Researcher: Which surface of the target does this binder cover?

Modeller: A patch of helices and neighbouring strands on YoeB, a putative bacterial mRNA interferase. The binder, an 87-residue miniprotein, lays its own strands against it. None of these designs has been made or tested; structures and binding effects alike are predictions.

Researcher: The target sequence is: MPALQIAFSKTGWKQFQELMALDRKLFTRAMDLIDVAARDPFGGIGKPEPLKHQLAGCWSRRINERHRLVYRVDGNDLVVLACLYHYGDDH

The starting binder, our first baseline, is: MARIKAAEILFLKDELGAFRLDIELDGEEAEVLFGYNPKRLTIAVYIKRGDDVRMYRAKTKTRIALSETKEEVAAKLLKVFEEVMSR

Binder F11, on strand 1, rests against target M20 and R24. What does F11->W do?

Modeller: It is predicted to impair binding severely. The variant has no reliable placement on the target, so its contacts are unknown. The larger ring may not fit.

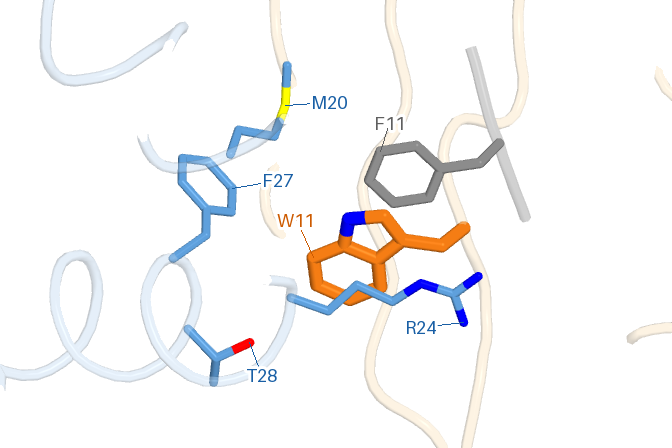
F11->W near target M20, R24, F27 and T28, with the old side chain gray, the new one orange and target residues blue. Dashes in these pictures mark polar contacts in a single prediction; a bond that most other predictions lack is treated as absent in the text.

Researcher: And F11->Q, beside the same M20 and R24?

Modeller: This is expected to be a much weaker binder, again with an uncertain position. Polar glutamine probably cannot replace the ring's hydrophobic packing.

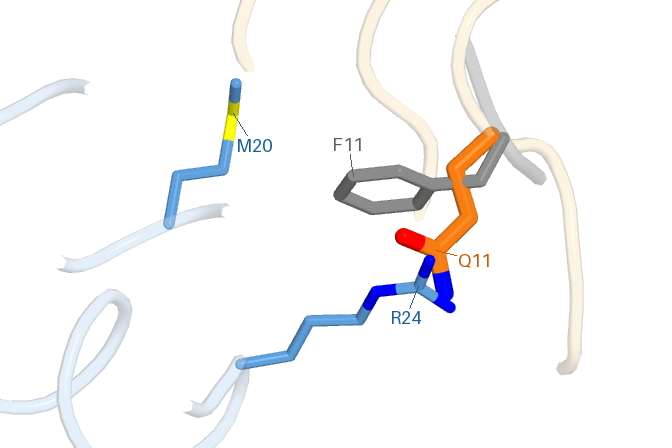
F11->Q laid onto the baseline's pose, with target M20 and R24.

Researcher: Binder R54, on strand 5, touches target A7 and forms a salt bridge with target D77. What about R54->N?

Modeller: Predicted binding is badly impaired, and no dependable complex emerges. Asparagine is short and neutral, so losing the salt bridge is a likely cause.

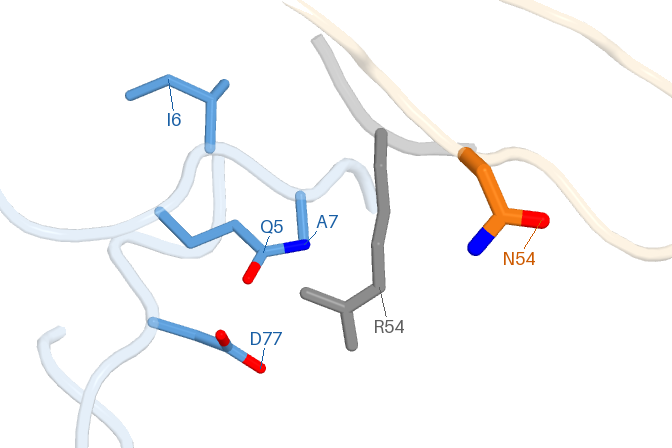
R54->N with target Q5, I6, A7 and D77.

Researcher: Next door, binder V53 makes a backbone hydrogen bond with target F8 and nestles against F8 and W13. How does V53->K fare?

Modeller: It is expected to be a far weaker binder, with no clear docking arrangement. Lysine brings a flexible, charged chain to an aromatic patch that probably prefers a compact hydrophobic one.

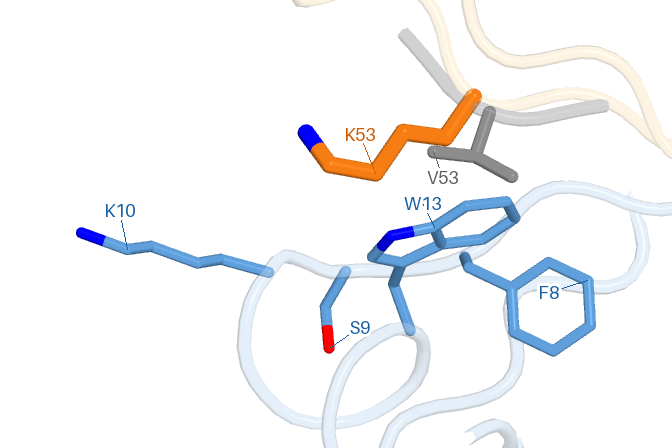
V53->K with target F8, S9, K10 and W13.

Researcher: Binder R20, on strand 2, only grazes target Q17. What happens with R20->V?

Modeller: The substitution is predicted to impair binding greatly. The binder's placement becomes uncertain, which so marginal a contact does not explain.

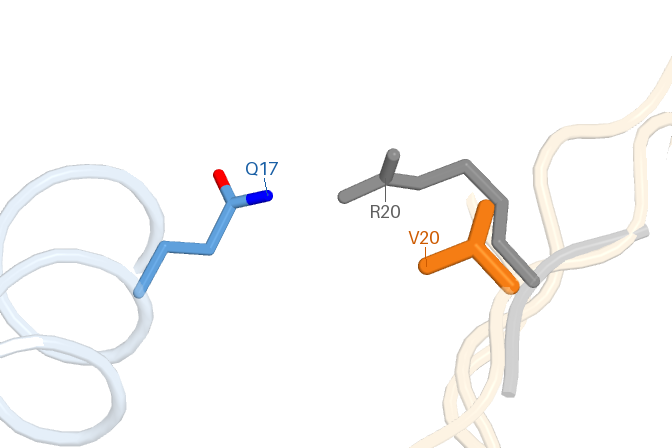
R20->V with target Q17.

Researcher: Back at binder V53, against target F8 and W13, what about V53->L?

Modeller: A much weaker binder is expected, with no trustworthy contacts to read. Hydrophobicity alone seems insufficient. Valine branches close to the backbone, which favors strands and may also fit this spot better.

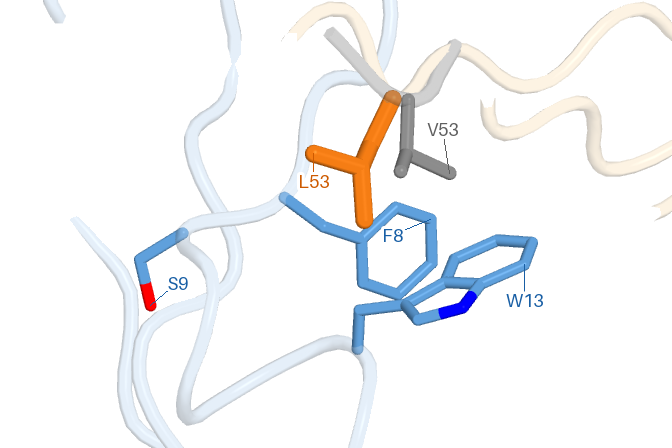
V53->L with target F8, S9 and W13.

Researcher: And V53->M, facing that same aromatic pair?

Modeller: It is predicted to impair binding sharply. Methionine keeps the backbone bond and both aromatic contacts, and reaches target K10. Elsewhere, binder F11 trades target M20 for F27, binder A18 meets F27, and binder Y46 meets target M31. All three replacements are longer than valine and may push the binder out of position.

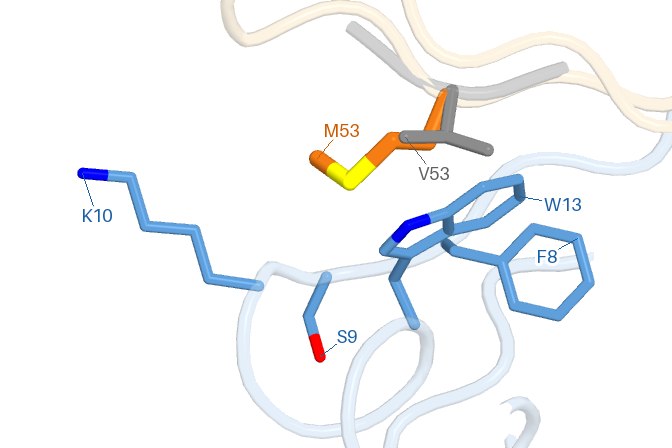
V53->M with target F8, S9, K10 and W13.

Researcher: Binder M1 sits in a loop, with no lasting target contact. What does M1->G do?

Modeller: This variant is expected to be a weaker binder. Glycine does not engage the target either, while binder Y46 gains a contact with target M31. The contacts leave the result unexplained.

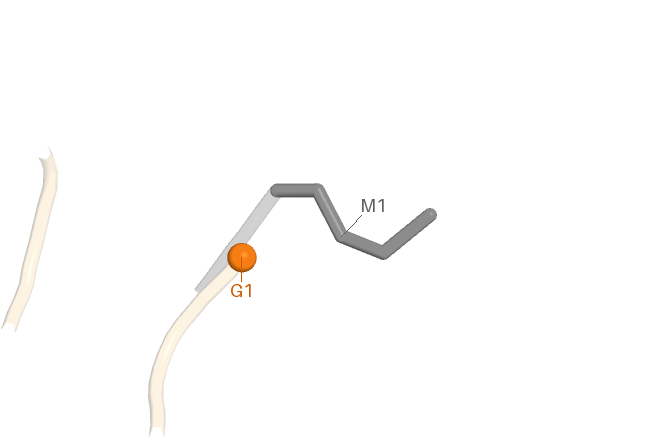
M1->G, with no target residue near enough to draw.

Researcher: Binder L33, on strand 3, leans on target W13. What about L33->W?

Modeller: It is predicted to impair binding. Tryptophan retains W13 and adds target Q17 and M20, and binder R40 gains a salt bridge with target D32. More contacts need not mean a better fit; the bulky ring may crowd its neighbours.

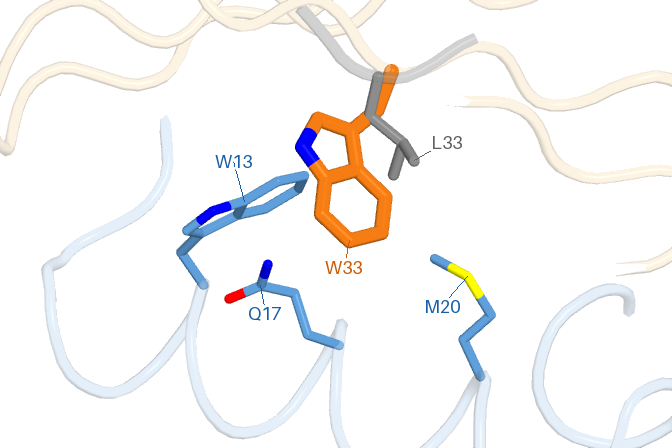
L33->W with target W13, Q17 and M20.

Researcher: Returning to binder F11, against target M20 and R24, how does F11->Y fare?

Modeller: A far weaker binder is expected, and it cannot be placed reliably. Tyrosine adds only a hydroxyl. Taken with tryptophan and glutamine, that suggests the site favors a nonpolar ring of phenylalanine's size.

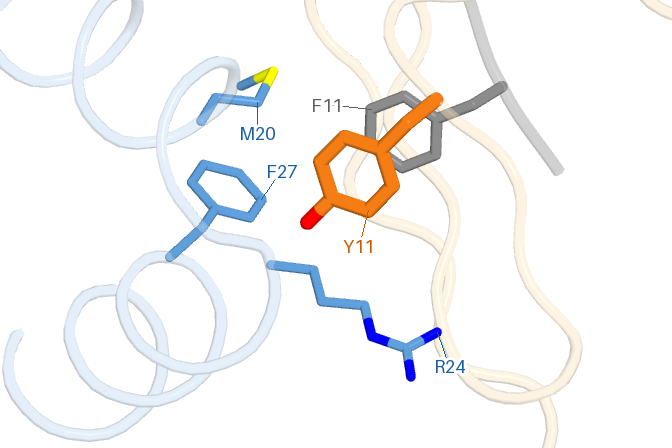
F11->Y with target M20, R24 and F27.

Researcher: Binder A18, on strand 2, just brushes target M20. What does A18->V do?

Modeller: It is predicted to improve binding. Valine settles against M20, while binder F11 gives up its contact there. The extra methyl groups probably fill a gap beside the methionine, and valine suits a strand. This variant becomes the baseline.

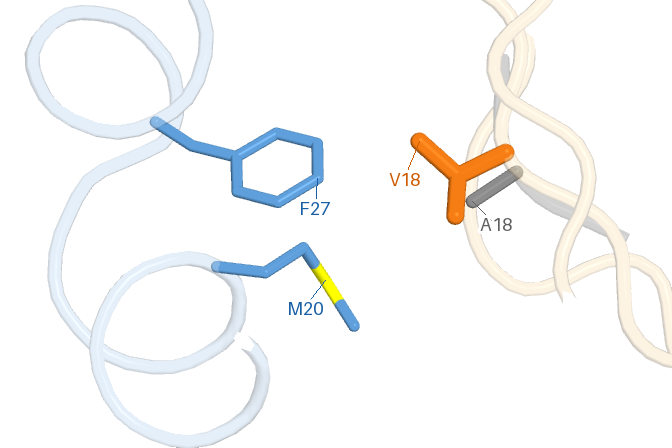
A18->V with target M20 and F27.

Researcher: Binder M55, on strand 5, lies against target I6 and shares a backbone hydrogen bond with it. What about M55->Y?

Modeller: The variant is expected to be a far weaker binder than the new baseline, and its position on the target is unclear. A rigid ring may not fit where flexible methionine does, which could disturb the strand pairing.

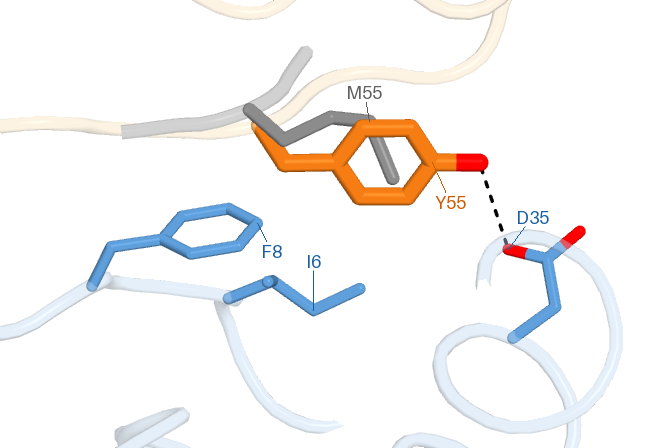
M55->Y with target I6, F8 and D35.

Researcher: And L33->V, where the binder's leucine meets target W13?

Modeller: That is expected to be a weaker binder. Valine still touches W13, though perhaps less snugly. With tryptophan also disfavored, leucine's intermediate size seems to suit the space.

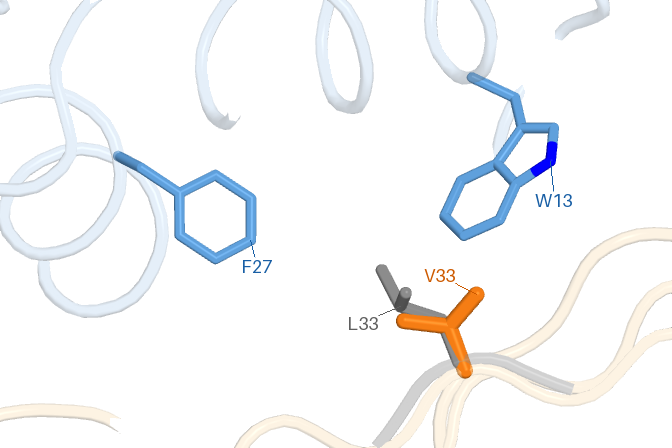
L33->V with target W13 and F27.

Researcher: Binder Y46, on strand 4, sits among target F8, W13 and F16. What happens with Y46->V?

Modeller: The substitution is predicted to impair binding. Valine keeps F8 and W13 but loses F16. Binder M55 picks up target F8, F16 and I34, yet that apparently cannot make up for removing a ring from this aromatic cluster.

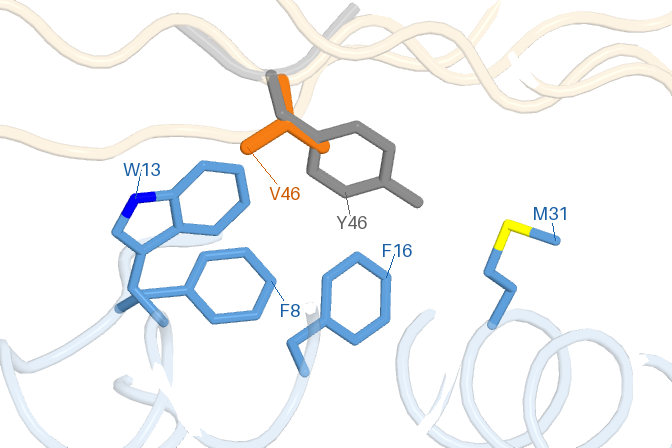
Y46->V with target F8, W13, F16 and M31.

Researcher: Binder N37, on strand 3, has no consistent partner on the target. How does N37->R fare?

Modeller: A stronger binder is expected. Arginine lies along target T28 and M31 and forms a salt bridge with target D32. Binder R40 also pairs with D32, and binder L16 gains T28. Arginine's length and positive charge probably let it reach an acidic spot that asparagine misses. This variant, which retains V18, becomes the baseline.

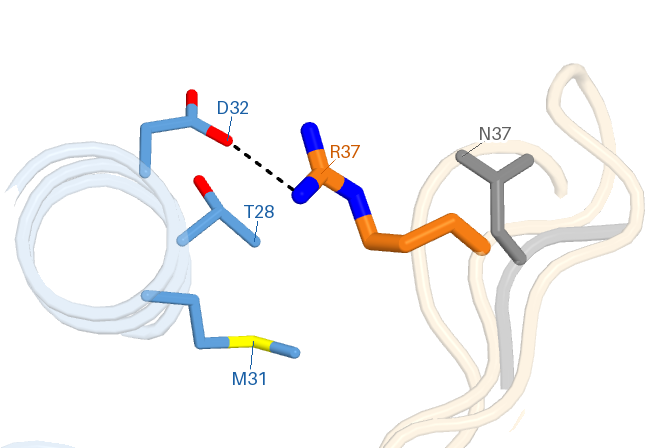
N37->R with target T28, M31 and D32.

Researcher: Binder D52, on strand 5, makes no persistent contact with the target. What does D52->S do?

Modeller: Predicted binding is essentially unchanged, and the baseline stays. Serine finds no partner either, which may be why the swap matters little. Binder L16 loses target T28 and binder R54 loses target A7, without evident cost.

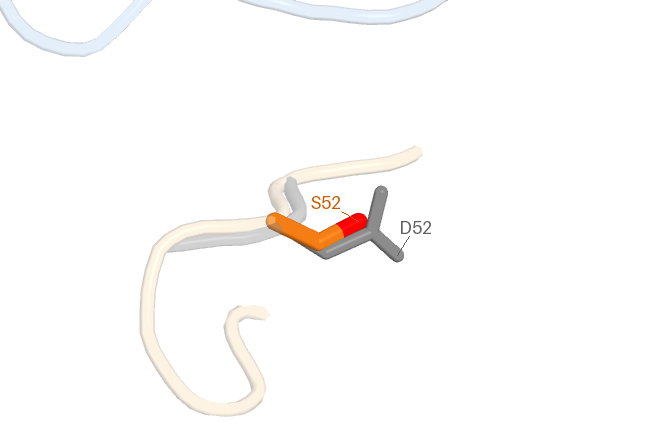
D52->S, with no target residue near enough to draw.

Researcher: Binder K48, on strand 4, rests on target W13. What about K48->F?

Modeller: It is predicted to impair binding severely. Phenylalanine still touches W13. Binder D51 gains a salt bridge with target K10, binder R54 swaps its contact with target A7 for a hydrogen bond to target Q5, and binder L16 loses target T28. These shifts do not clearly explain the drop, though a stiff ring may fit beside W13 less well than flexible lysine.

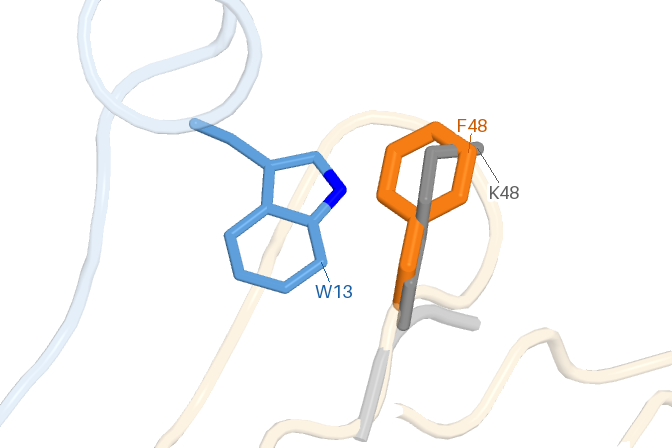
K48->F with target W13.

Researcher: Which design comes out best overall?

Modeller: The one carrying A18->V and N37->R, which is expected to be a much stronger binder than the starting design and has a confidently predicted interface. Its sequence is: MARIKAAEILFLKDELGVFRLDIELDGEEAEVLFGYRPKRLTIAVYIKRGDDVRMYRAKTKTRIALSETKEEVAAKLLKVFEEVMSR

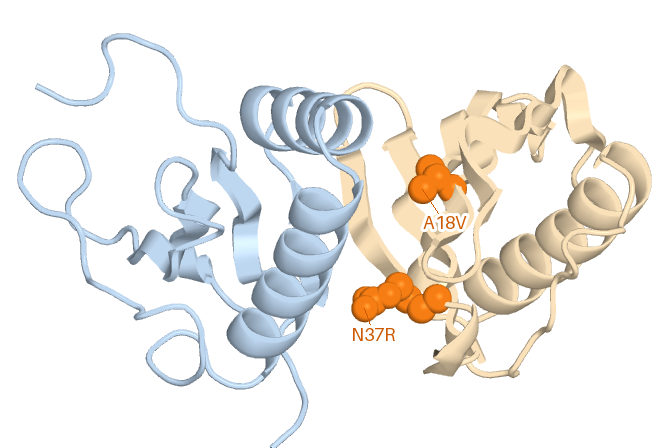
The whole final complex, with the target pale blue, the binder pale orange and the side chains from A18->V and N37->R as orange spheres.

Researcher: What does this target want from a binder?

Modeller: The predictions favor a strand that pairs with the backbone of target I6 and F8, through flexible M55 and compact V53 on the binder. Around target W13, they favor the binder's aromatic Y46, medium-sized hydrophobic L33 and long, pliable K48. Further along, the binder's nonpolar F11, L16 and V18 cover target M20, R24, F27 and T28. Binder arginines meet the target's acids: R37 and R40 with D32, R57 with D35, and R54 with D77.

The predictions disfavor longer side chains at binder position 53, new rings at 33, 48 or 55, and shrinking L33 or Y46. They also argue for keeping binder F11, R54 and even the lightly engaged R20. Both predicted gains come from positions that had little or no target contact, where a small hydrophobic side chain or a complementary charge extends the interface.